# Editing a minibinder against a grass pentatricopeptide repeat protein

The target is a pentatricopeptide repeat-containing protein, or possibly one domain of it, from the PACMAD clade of grasses.

Target sequence: MGLMSDVRVRNSLIDLYAKTGSIQSSLKMFNEMLDRRNLVSWTSIISGFAMHGLSTEAVELFAEMRRTGIRPNRITFLSVLNACSHGGLVEHGLAFFKTMVYEYNMNPEVKHFGCIIDMLGRAGRLCEAEQIIGGLPMEVNVVVWRILLGCCSKYGEVEMGQRAIKKILYLERESGGDFAVLSNMLNELGRFSDAEQARKLVDQRKTVKIPGLALVGETR

The site considered here spans target residues 94 to 137 and includes both helices and loops. The binder is a 65-residue minibinder whose starting version has no reliably predicted position on the target.

Starting sequence: MSRKQVAKYLKAHAKFYQSQVKKGKSKKEEKDETYNTIKAVAALFLDEEEQKELLKEVKKILEEN

This is the structural model for those sequences.
């Protein structure tokens, strides 16, 4: 009873110290827990290290967690994937995603796909990112396509960005903000005629009814 | 979705592409892009042995005609 309350308090302090900038205090609290570390303890310290850009260390903490026999959950995998994305550890992140699916039989969620796409995008592997999203057997959330669009904006990949916007419009009818992102990207590249075309698509959308999204039948 | 269902879906993708090529709705030049898309998804969900077996079948399907 008091021991479980102590664990919850210590886990909360791990998270608090990580968020307030004292990763060393977070780690000290984690280390002092010894055998009383649970899934929340491990996930909290891994997330804290990821937040502080200590990506290699987060990966090592995840490996240690597995050696203890404590089973990771989807949130744990999200934390280590985020660490890989921010640290540019692309091959580690891809391997962890496969471990989650193959070894632990977990179905990835939108956030896990988002991490993979963001990771590939940060590394400039945009074609691979688009191929993955487009080839998935399930319909992904529009958020994943928006992550790709953001990467396209950063790297100036206009044609890929246009394809991403078509998918976003198919999945969601009121995405005027996504055209603004594309228009801004084109203006920054000096492609003002193309930026004007993007703005016209926003105007057309306001006056045109879009058929039901399931009708287009892309990934079914 | 199980790994077996993913593999089945990816084979169906290859067959669908070939169907679209025969109908004149897709270009033969997109074969490599289709293969690379299937390979990228397989690498996320399947182990190395499952990937090798799947991609061998996919190559067969894509080289048909």
């Amino acid at each position: 009873m008091g021991l479980m309350s102590d664990v919850r308090v210590r886990n909360s302090l791990i998270d608090l110290y990580a968020k307030t900038g004292s990763i060393q205090s977070s780690l000290k609290m984690f280390n002092e827990m010894l055998d009383r570390r649970n899934l929340v303890s491990w996930t909290s310290i891994i997330s804290g290290f990821a937040m502080h850009g200590l990506s290699t260390e987060a990966v090592e903490l995840f490996a240690e967690m597995r050696r203890t026999g404590i089973r990771p959950n989807r949130i744990t995998f999200l934390s280590v994937l985020n660490a890989c994305s921010h640290g540019g550890l692309v091959e580690h992140g891809l391997a962890f995603f496969k471990t989650m699916v193959y070894e632990y039989n977990m179905n990835p969620e939108v956030k896990h796909f988002g991490c993979i796409i963001d990771m590939l995008g940060r590394a400039g592997r945009l074609c691979e990112a688009e191929q993955i999203i487009g080839g998935l057997p399930m319909e992904v959330n529009v958020v994943v396509w928006r992550i790709l669009l953001g990467c396209c904006s950063k790297y100036g990949e206009v044609e890929m960005g246009q394809r991403a916007i078509k998918k976003i419009l198919y999945l969601e009818r009121e995405s005027g903000g996504d055209f603004a992102v594309l228009s801004n990207m084109l203006n920054e590249l000096g492609r003002f005629s193309d930026a004007e075309q993007a703005r016209k698509l926003v105007d057309q959308r306001k006056t045109v009814k879009i058929p039901g999204l399931a009708l287009v039948g892309e990934t079914r | 979705m199980s790994r077996k269902q993913v593999a089945k879906y990816l084979k169906a993708h290859a067959k669908f592409y070939q169907s679209q090529v025969k109908k004149g709705k897709s270009k033969k030049e997109e074969k490599d892009e289709t293969y690379n898309t299937i390979k990228a998804v397989a690498a996320l969900f399947l182990d190395e042995e499952e990937q090798k077996e799947l991609l061998k079948e996919v190559k067969k399907i894509l080289e048909e005609n």

All structures and binding effects below, however plausible, are computed rather than measured. Each mutant is made from, and compared with, the best design so far, called the working design. Edited positions always belong to the binder.

## Mutant 1

Is Y to V at position 9 affinity-enhancing, affinity-reducing or neutral?

Result: Affinity-reducing, by prediction. The edit replaces a large aromatic side chain in the binder's first helix with a small branched one. Neither version docks convincingly, so contacts cannot explain the decline. Y9 stays.

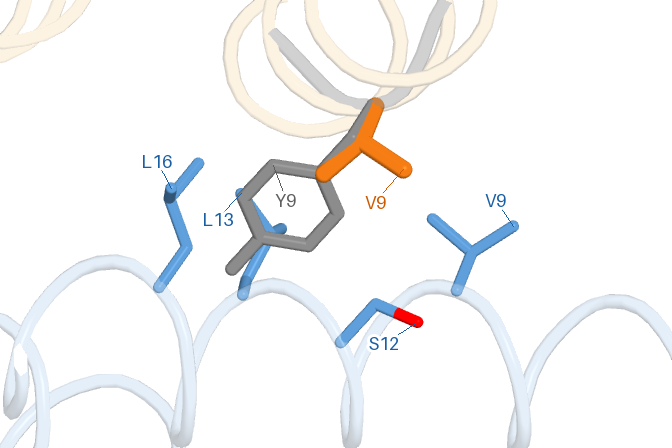
Y to V at position 9, with the old binder overlaid on the new pose near target V9, S12, L13 and L16; in close-ups the old side chain is gray, the new one orange and target residues blue. Here and below, any dashes link polar atoms that lie close in one sampled model; some don't hold up in repeat predictions, and the text doesn't count them.

## Mutant 2

What is the binding verdict on M to E at position 1?

Result: Unfavorable, with weaker predicted binding. An acidic side chain replaces a hydrophobic one at the binder's N-terminus. The pose is uncertain before and after, leaving the cause open. M1 stays.

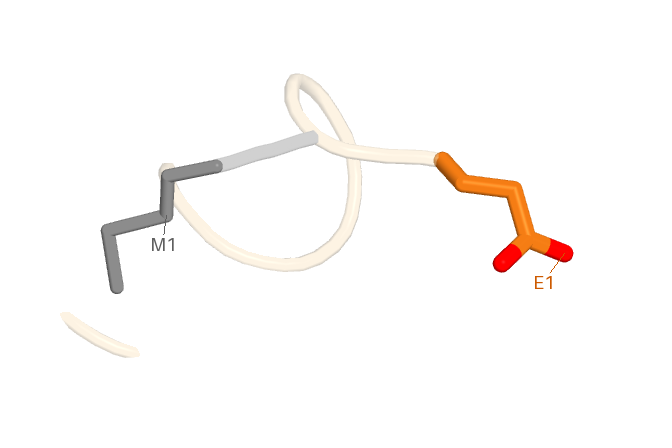
M to E at position 1, with the old binder overlaid on the new pose and no target residue near enough to draw.

## Mutant 3

Does A to D at position 43 disrupt association with the target?

Result: No, association is predicted to improve. The binder now has a defined pose, in which D43, on its second helix, forms a salt bridge with target K98. Alanine offers no such charge pairing, which may be what helps at this stage. The edit enters the working design.

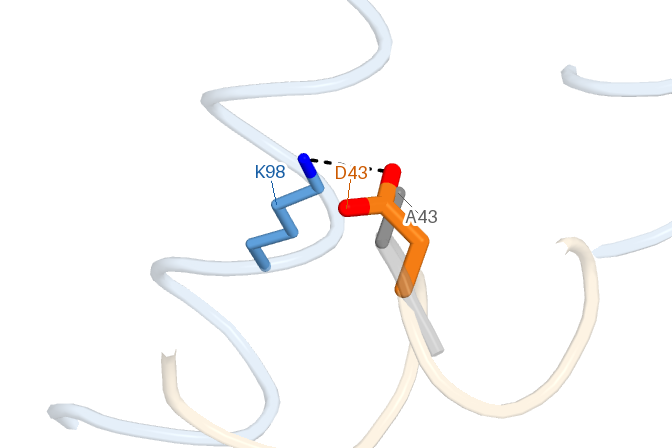
A to D at position 43, beside target K98.

## Mutant 4

If the binder carried F to Y at position 45, would binding get stronger?

Result: No, it is predicted to weaken sharply. Binder F45, on the second helix, rests against target P108, F113 and L136, and with tyrosine the pose becomes unreliable. As this design sits, those nonpolar neighbors may accommodate the added hydroxyl poorly. F45 stays.

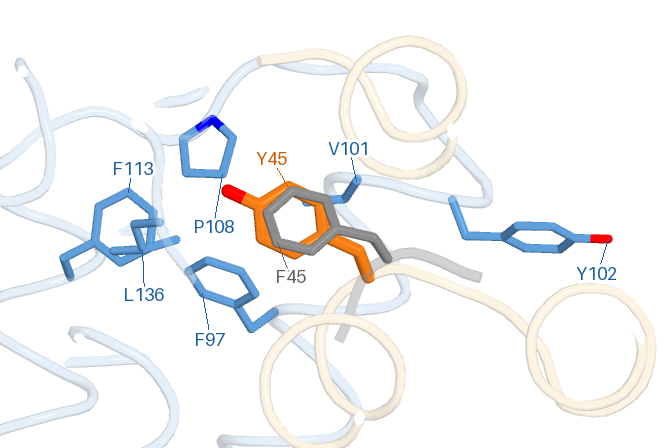
F to Y at position 45, among target F97, V101, Y102, P108, F113 and L136.

## Mutant 5

How does T to N at position 37 affect affinity?

Result: It is strongly affinity-enhancing in the model. Binder T37, on the second helix, only grazes target Q131 and G135, whereas N37 lies against Q131 and G134. Its amide reaches a little farther and may suit this polar, glycine-lined surface.

The pose also shifts. Binder H13 gains contact with target G135, binder A40 with target I132, and binder F45 with target F97. Meanwhile binder L44 leaves target I132, and F45 leaves target L136. The benefit may therefore come from reseating the whole interface. N37 is carried forward.

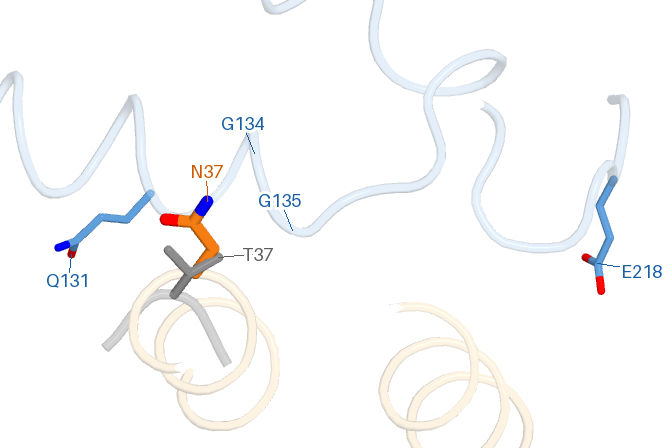
T to N at position 37, near target Q131, G134, G135 and E218.

## Mutant 6

What is the verdict on L to K at position 44?

Result: Very unfavorable, with much weaker predicted binding. Binder L44, on the second helix, nestles against target F97 and F113. With lysine, no dependable pose remains, probably because burying a charge against aromatic side chains costs too much lost hydration. L44 stays.

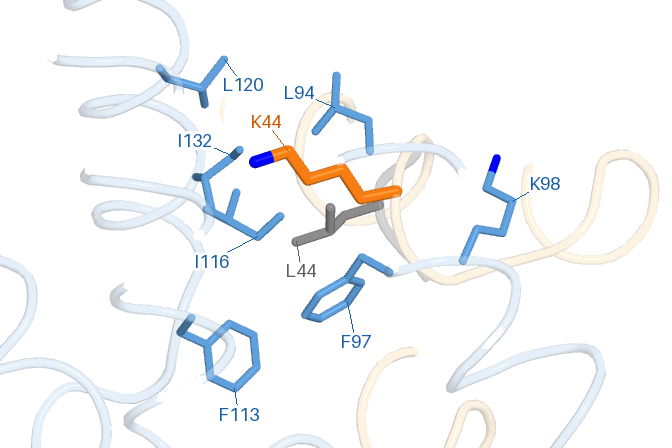
L to K at position 44, overlaid on the earlier pose among target L94, F97, K98, F113, I116, L120 and I132.

## Mutant 7

Does Y to K at position 9 disrupt association?

Result: Yes, the prediction is severe disruption. Binder Y9 leans on target V216, while K9 meets target P137 in a shifted pose. Binder M1 trades packing on target P137 for a backbone hydrogen bond to target N107. Binder D43 regains its salt bridge to target K98, and binder L44 returns to target I132.

However, binder H13 loses target G135, and binder L46 loses its backbone hydrogen bond to K98. The tyrosine ring may help hold this design in a better position, and a recovered salt bridge does not ensure a better outcome. Y9 stays.

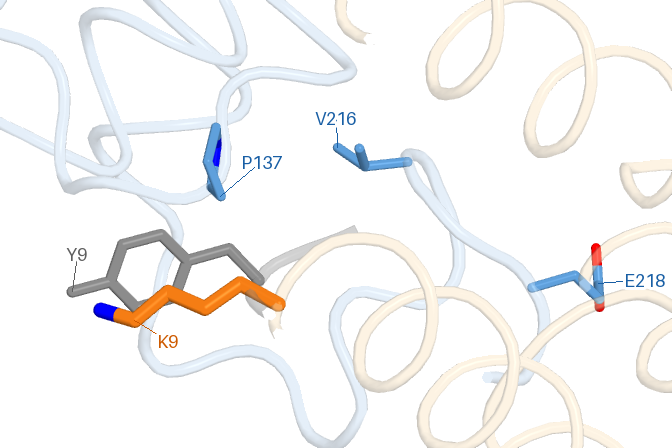
Y to K at position 9, near target P137, V216 and E218.

## Mutant 8

With D to E at position 43 and L to F at position 46, would binding get stronger?

Result: No, predicted binding stays about the same. Binder D43 and L46, the latter in the loop after the second helix, both hydrogen-bond to target K98 through their backbones. E43 only brushes K98, and F46 has no lasting target contact. Binder L44 gains target I132 as binder H13 loses target G135. These changes may offset one another, but the edits cannot be judged separately. Neither is kept.

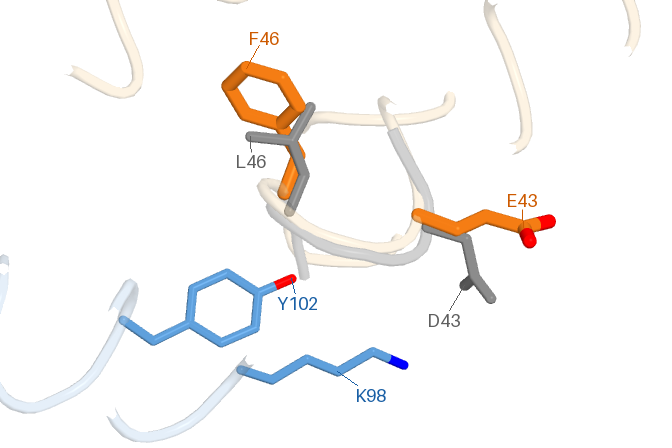
L to F at position 46 and D to E at position 43, near target K98 and Y102.

## Mutant 9

Do Y to Q at position 9 and A to E at position 40 together enhance affinity, reduce it or leave it unchanged?

Result: They greatly reduce predicted affinity. Before the edits, binder Y9 contacts target V216, and binder A40, on the second helix, fits against target Q131 and I132. Afterward, the binder has no settled placement. Glutamate may be too large and charged for the space alanine fills, but losing the ring could also contribute. Both edits are dropped.

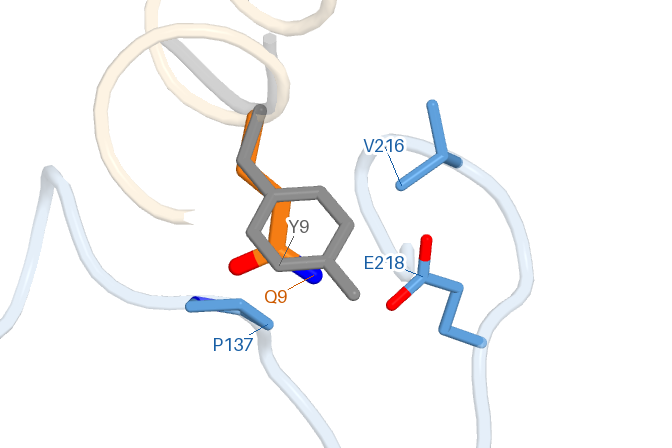
Y to Q at position 9, overlaid on the earlier pose near target P137, V216 and E218.

## Mutant 10

What is the binding verdict on Y to N at position 9?

Result: Strongly unfavorable, with far weaker modelled binding. Binder Y9's contact with target V216 gives way to an uncertain pose. A short polar amide probably cannot supply the ring's reach and packing surface, on which this working design seems to rely. Y9 stays.

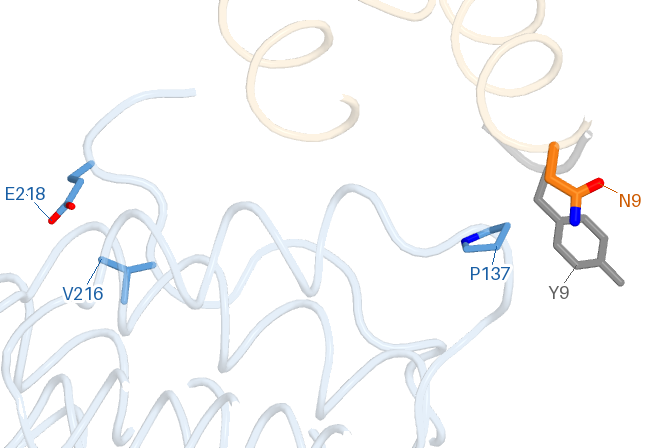
Y to N at position 9, near target P137, V216 and E218.

## Mutant 11

Does L to F at position 10 disrupt association?

Result: Yes, predicted association weakens. Binder L10, on the first helix, lightly touches target G135, while F10 makes no persistent contact. Binder L44 gains target I132, but binder L46 loses its backbone hydrogen bond to target K98. The larger ring adds no interface of its own and may disturb how the helices sit. L10 stays.

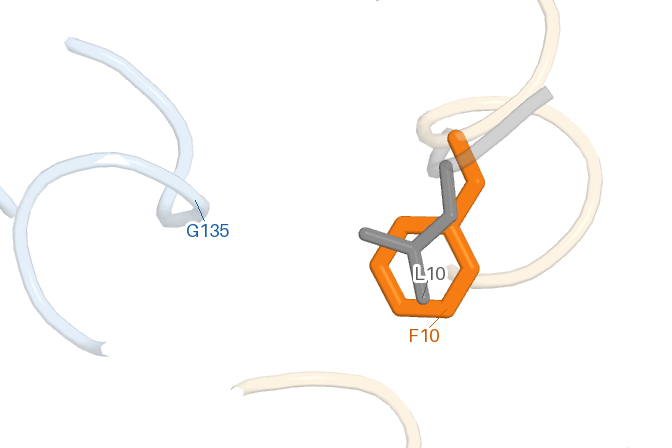
L to F at position 10, beside target G135.

## Mutant 12

If the binder carried H to K at position 13, would binding get stronger?

Result: Yes, it is expected to strengthen. Binder H13, on the first helix, rests on target G135 and L215. K13 gives up L215, keeps G135 and adds a hydrogen bond to the backbone of target G134. Glycine leaves its backbone accessible, and the long, flexible lysine seems well suited to reach the carbonyl. K13 joins the working design.

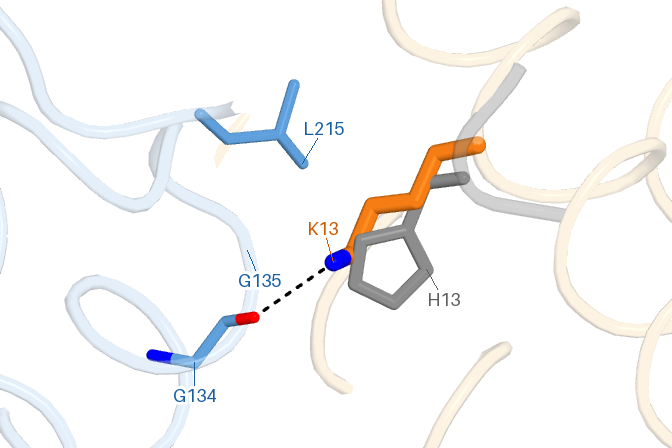
H to K at position 13, near target G134, G135 and L215.

## Mutant 13

How do Y to Q at position 9 and D to A at position 43 together affect affinity?

Result: They are neutral in the prediction. Binder Y9 now hydrogen-bonds to the backbone of target G135 and L136 and lies against P137. Q9 retains only the P137 contact. Binder A43 preserves the backbone hydrogen bond to target K98, which needs no acidic side chain, and binder M1 gains contact with target M138.

With K13 present, the interface may depend less on the tyrosine, though the paired edits leave that uncertain. Neither is kept.

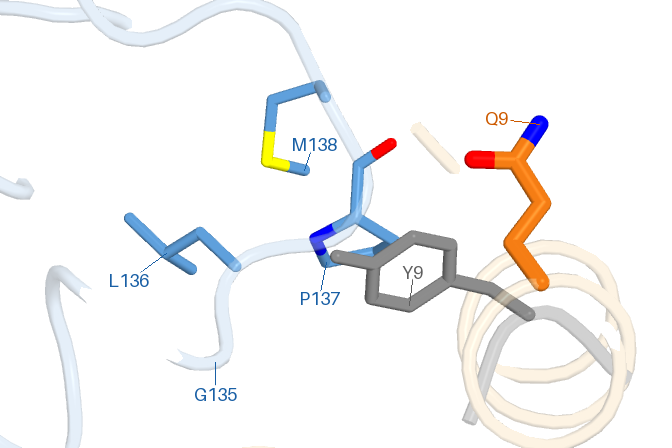
Y to Q at position 9, near target G135, L136, P137 and M138.

## Mutant 14

What is the verdict on S to I at position 2?

Result: Indifferent, with no real change in predicted binding. Binder S2, in the N-terminal loop, makes a backbone hydrogen bond to target N107. In a shifted pose, I2 bonds through its backbone to target N105 and touches V101, N105, M106 and N107. The broader contact brings no clear gain, perhaps because a flexible terminus is costly to immobilize. S2 stays.

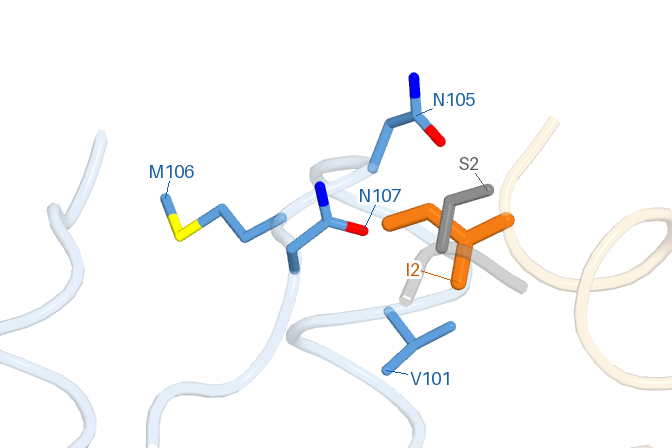
S to I at position 2, near target V101, N105, M106 and N107.

## Mutant 15

Do F to Y at position 45 and L to F at position 46 together disrupt association?

Result: No, association is predicted to be promoted. Binder Y45 keeps the same target partners as F45: F97, V101, P108 and F113. Binder F46 loses the backbone hydrogen bond to target K98 and only skims that residue, but binder D47 gains a salt bridge to it.

Tyrosine fares badly in mutant 4, where position 45 also meets target L136, so the altered pose may now leave room for its hydroxyl. The new salt bridge may also help. Neither edit can be credited alone, and both are kept.

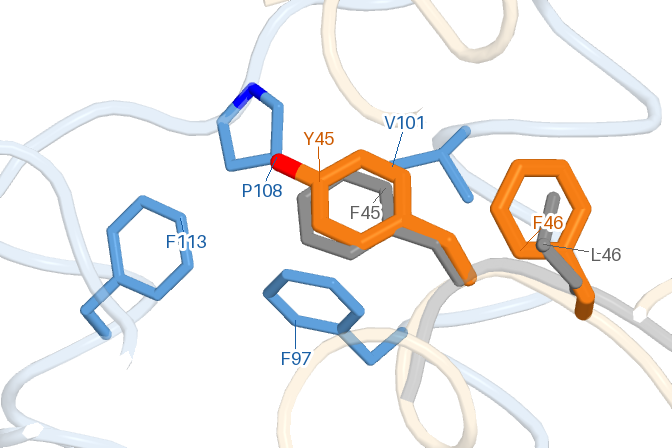
F to Y at position 45 and L to F at position 46, with target F97, V101, P108 and F113.

## The resulting design

Mutant 15 is the best overall, with a confidently modelled interface and far better predicted binding than the start. It carries H to K at position 13, T to N at position 37, A to D at position 43, F to Y at position 45 and L to F at position 46.

Final sequence: MSRKQVAKYLKAKAKFYQSQVKKGKSKKEEKDETYNNIKAVADLYFDEEEQKELLKEVKKILEEN

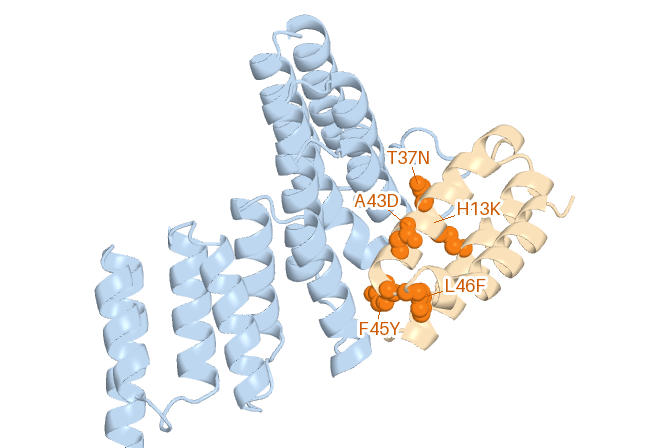
The final complex, with the target pale blue, the binder pale orange and side chains that differ from the start as orange spheres.

## What this target wants

The predictions favor a hydrophobic center on the binder's second helix. Binder V41 and L44, with an aromatic ring at position 45, cover target F97, V101, P108, F113, I132 and L136. Beside them, a small A40 and the amide of N37 fit the surface around target Q131.

On the binder's first helix, the predictions favor K13 and Y9, whose side chains reach the backbone of target G134 through L136. Target K98 takes a salt bridge from binder D47 and a backbone hydrogen bond from position 43, where the acid helps early but later appears dispensable.

They argue against lysine at binder position 44, phenylalanine at position 10 and, less certainly, glutamate at position 40. Replacing Y9 never improves predicted binding. Tyrosine at position 45 is favored only in the later design, alongside F46, so that edit should be judged in the context of its neighbors and pose.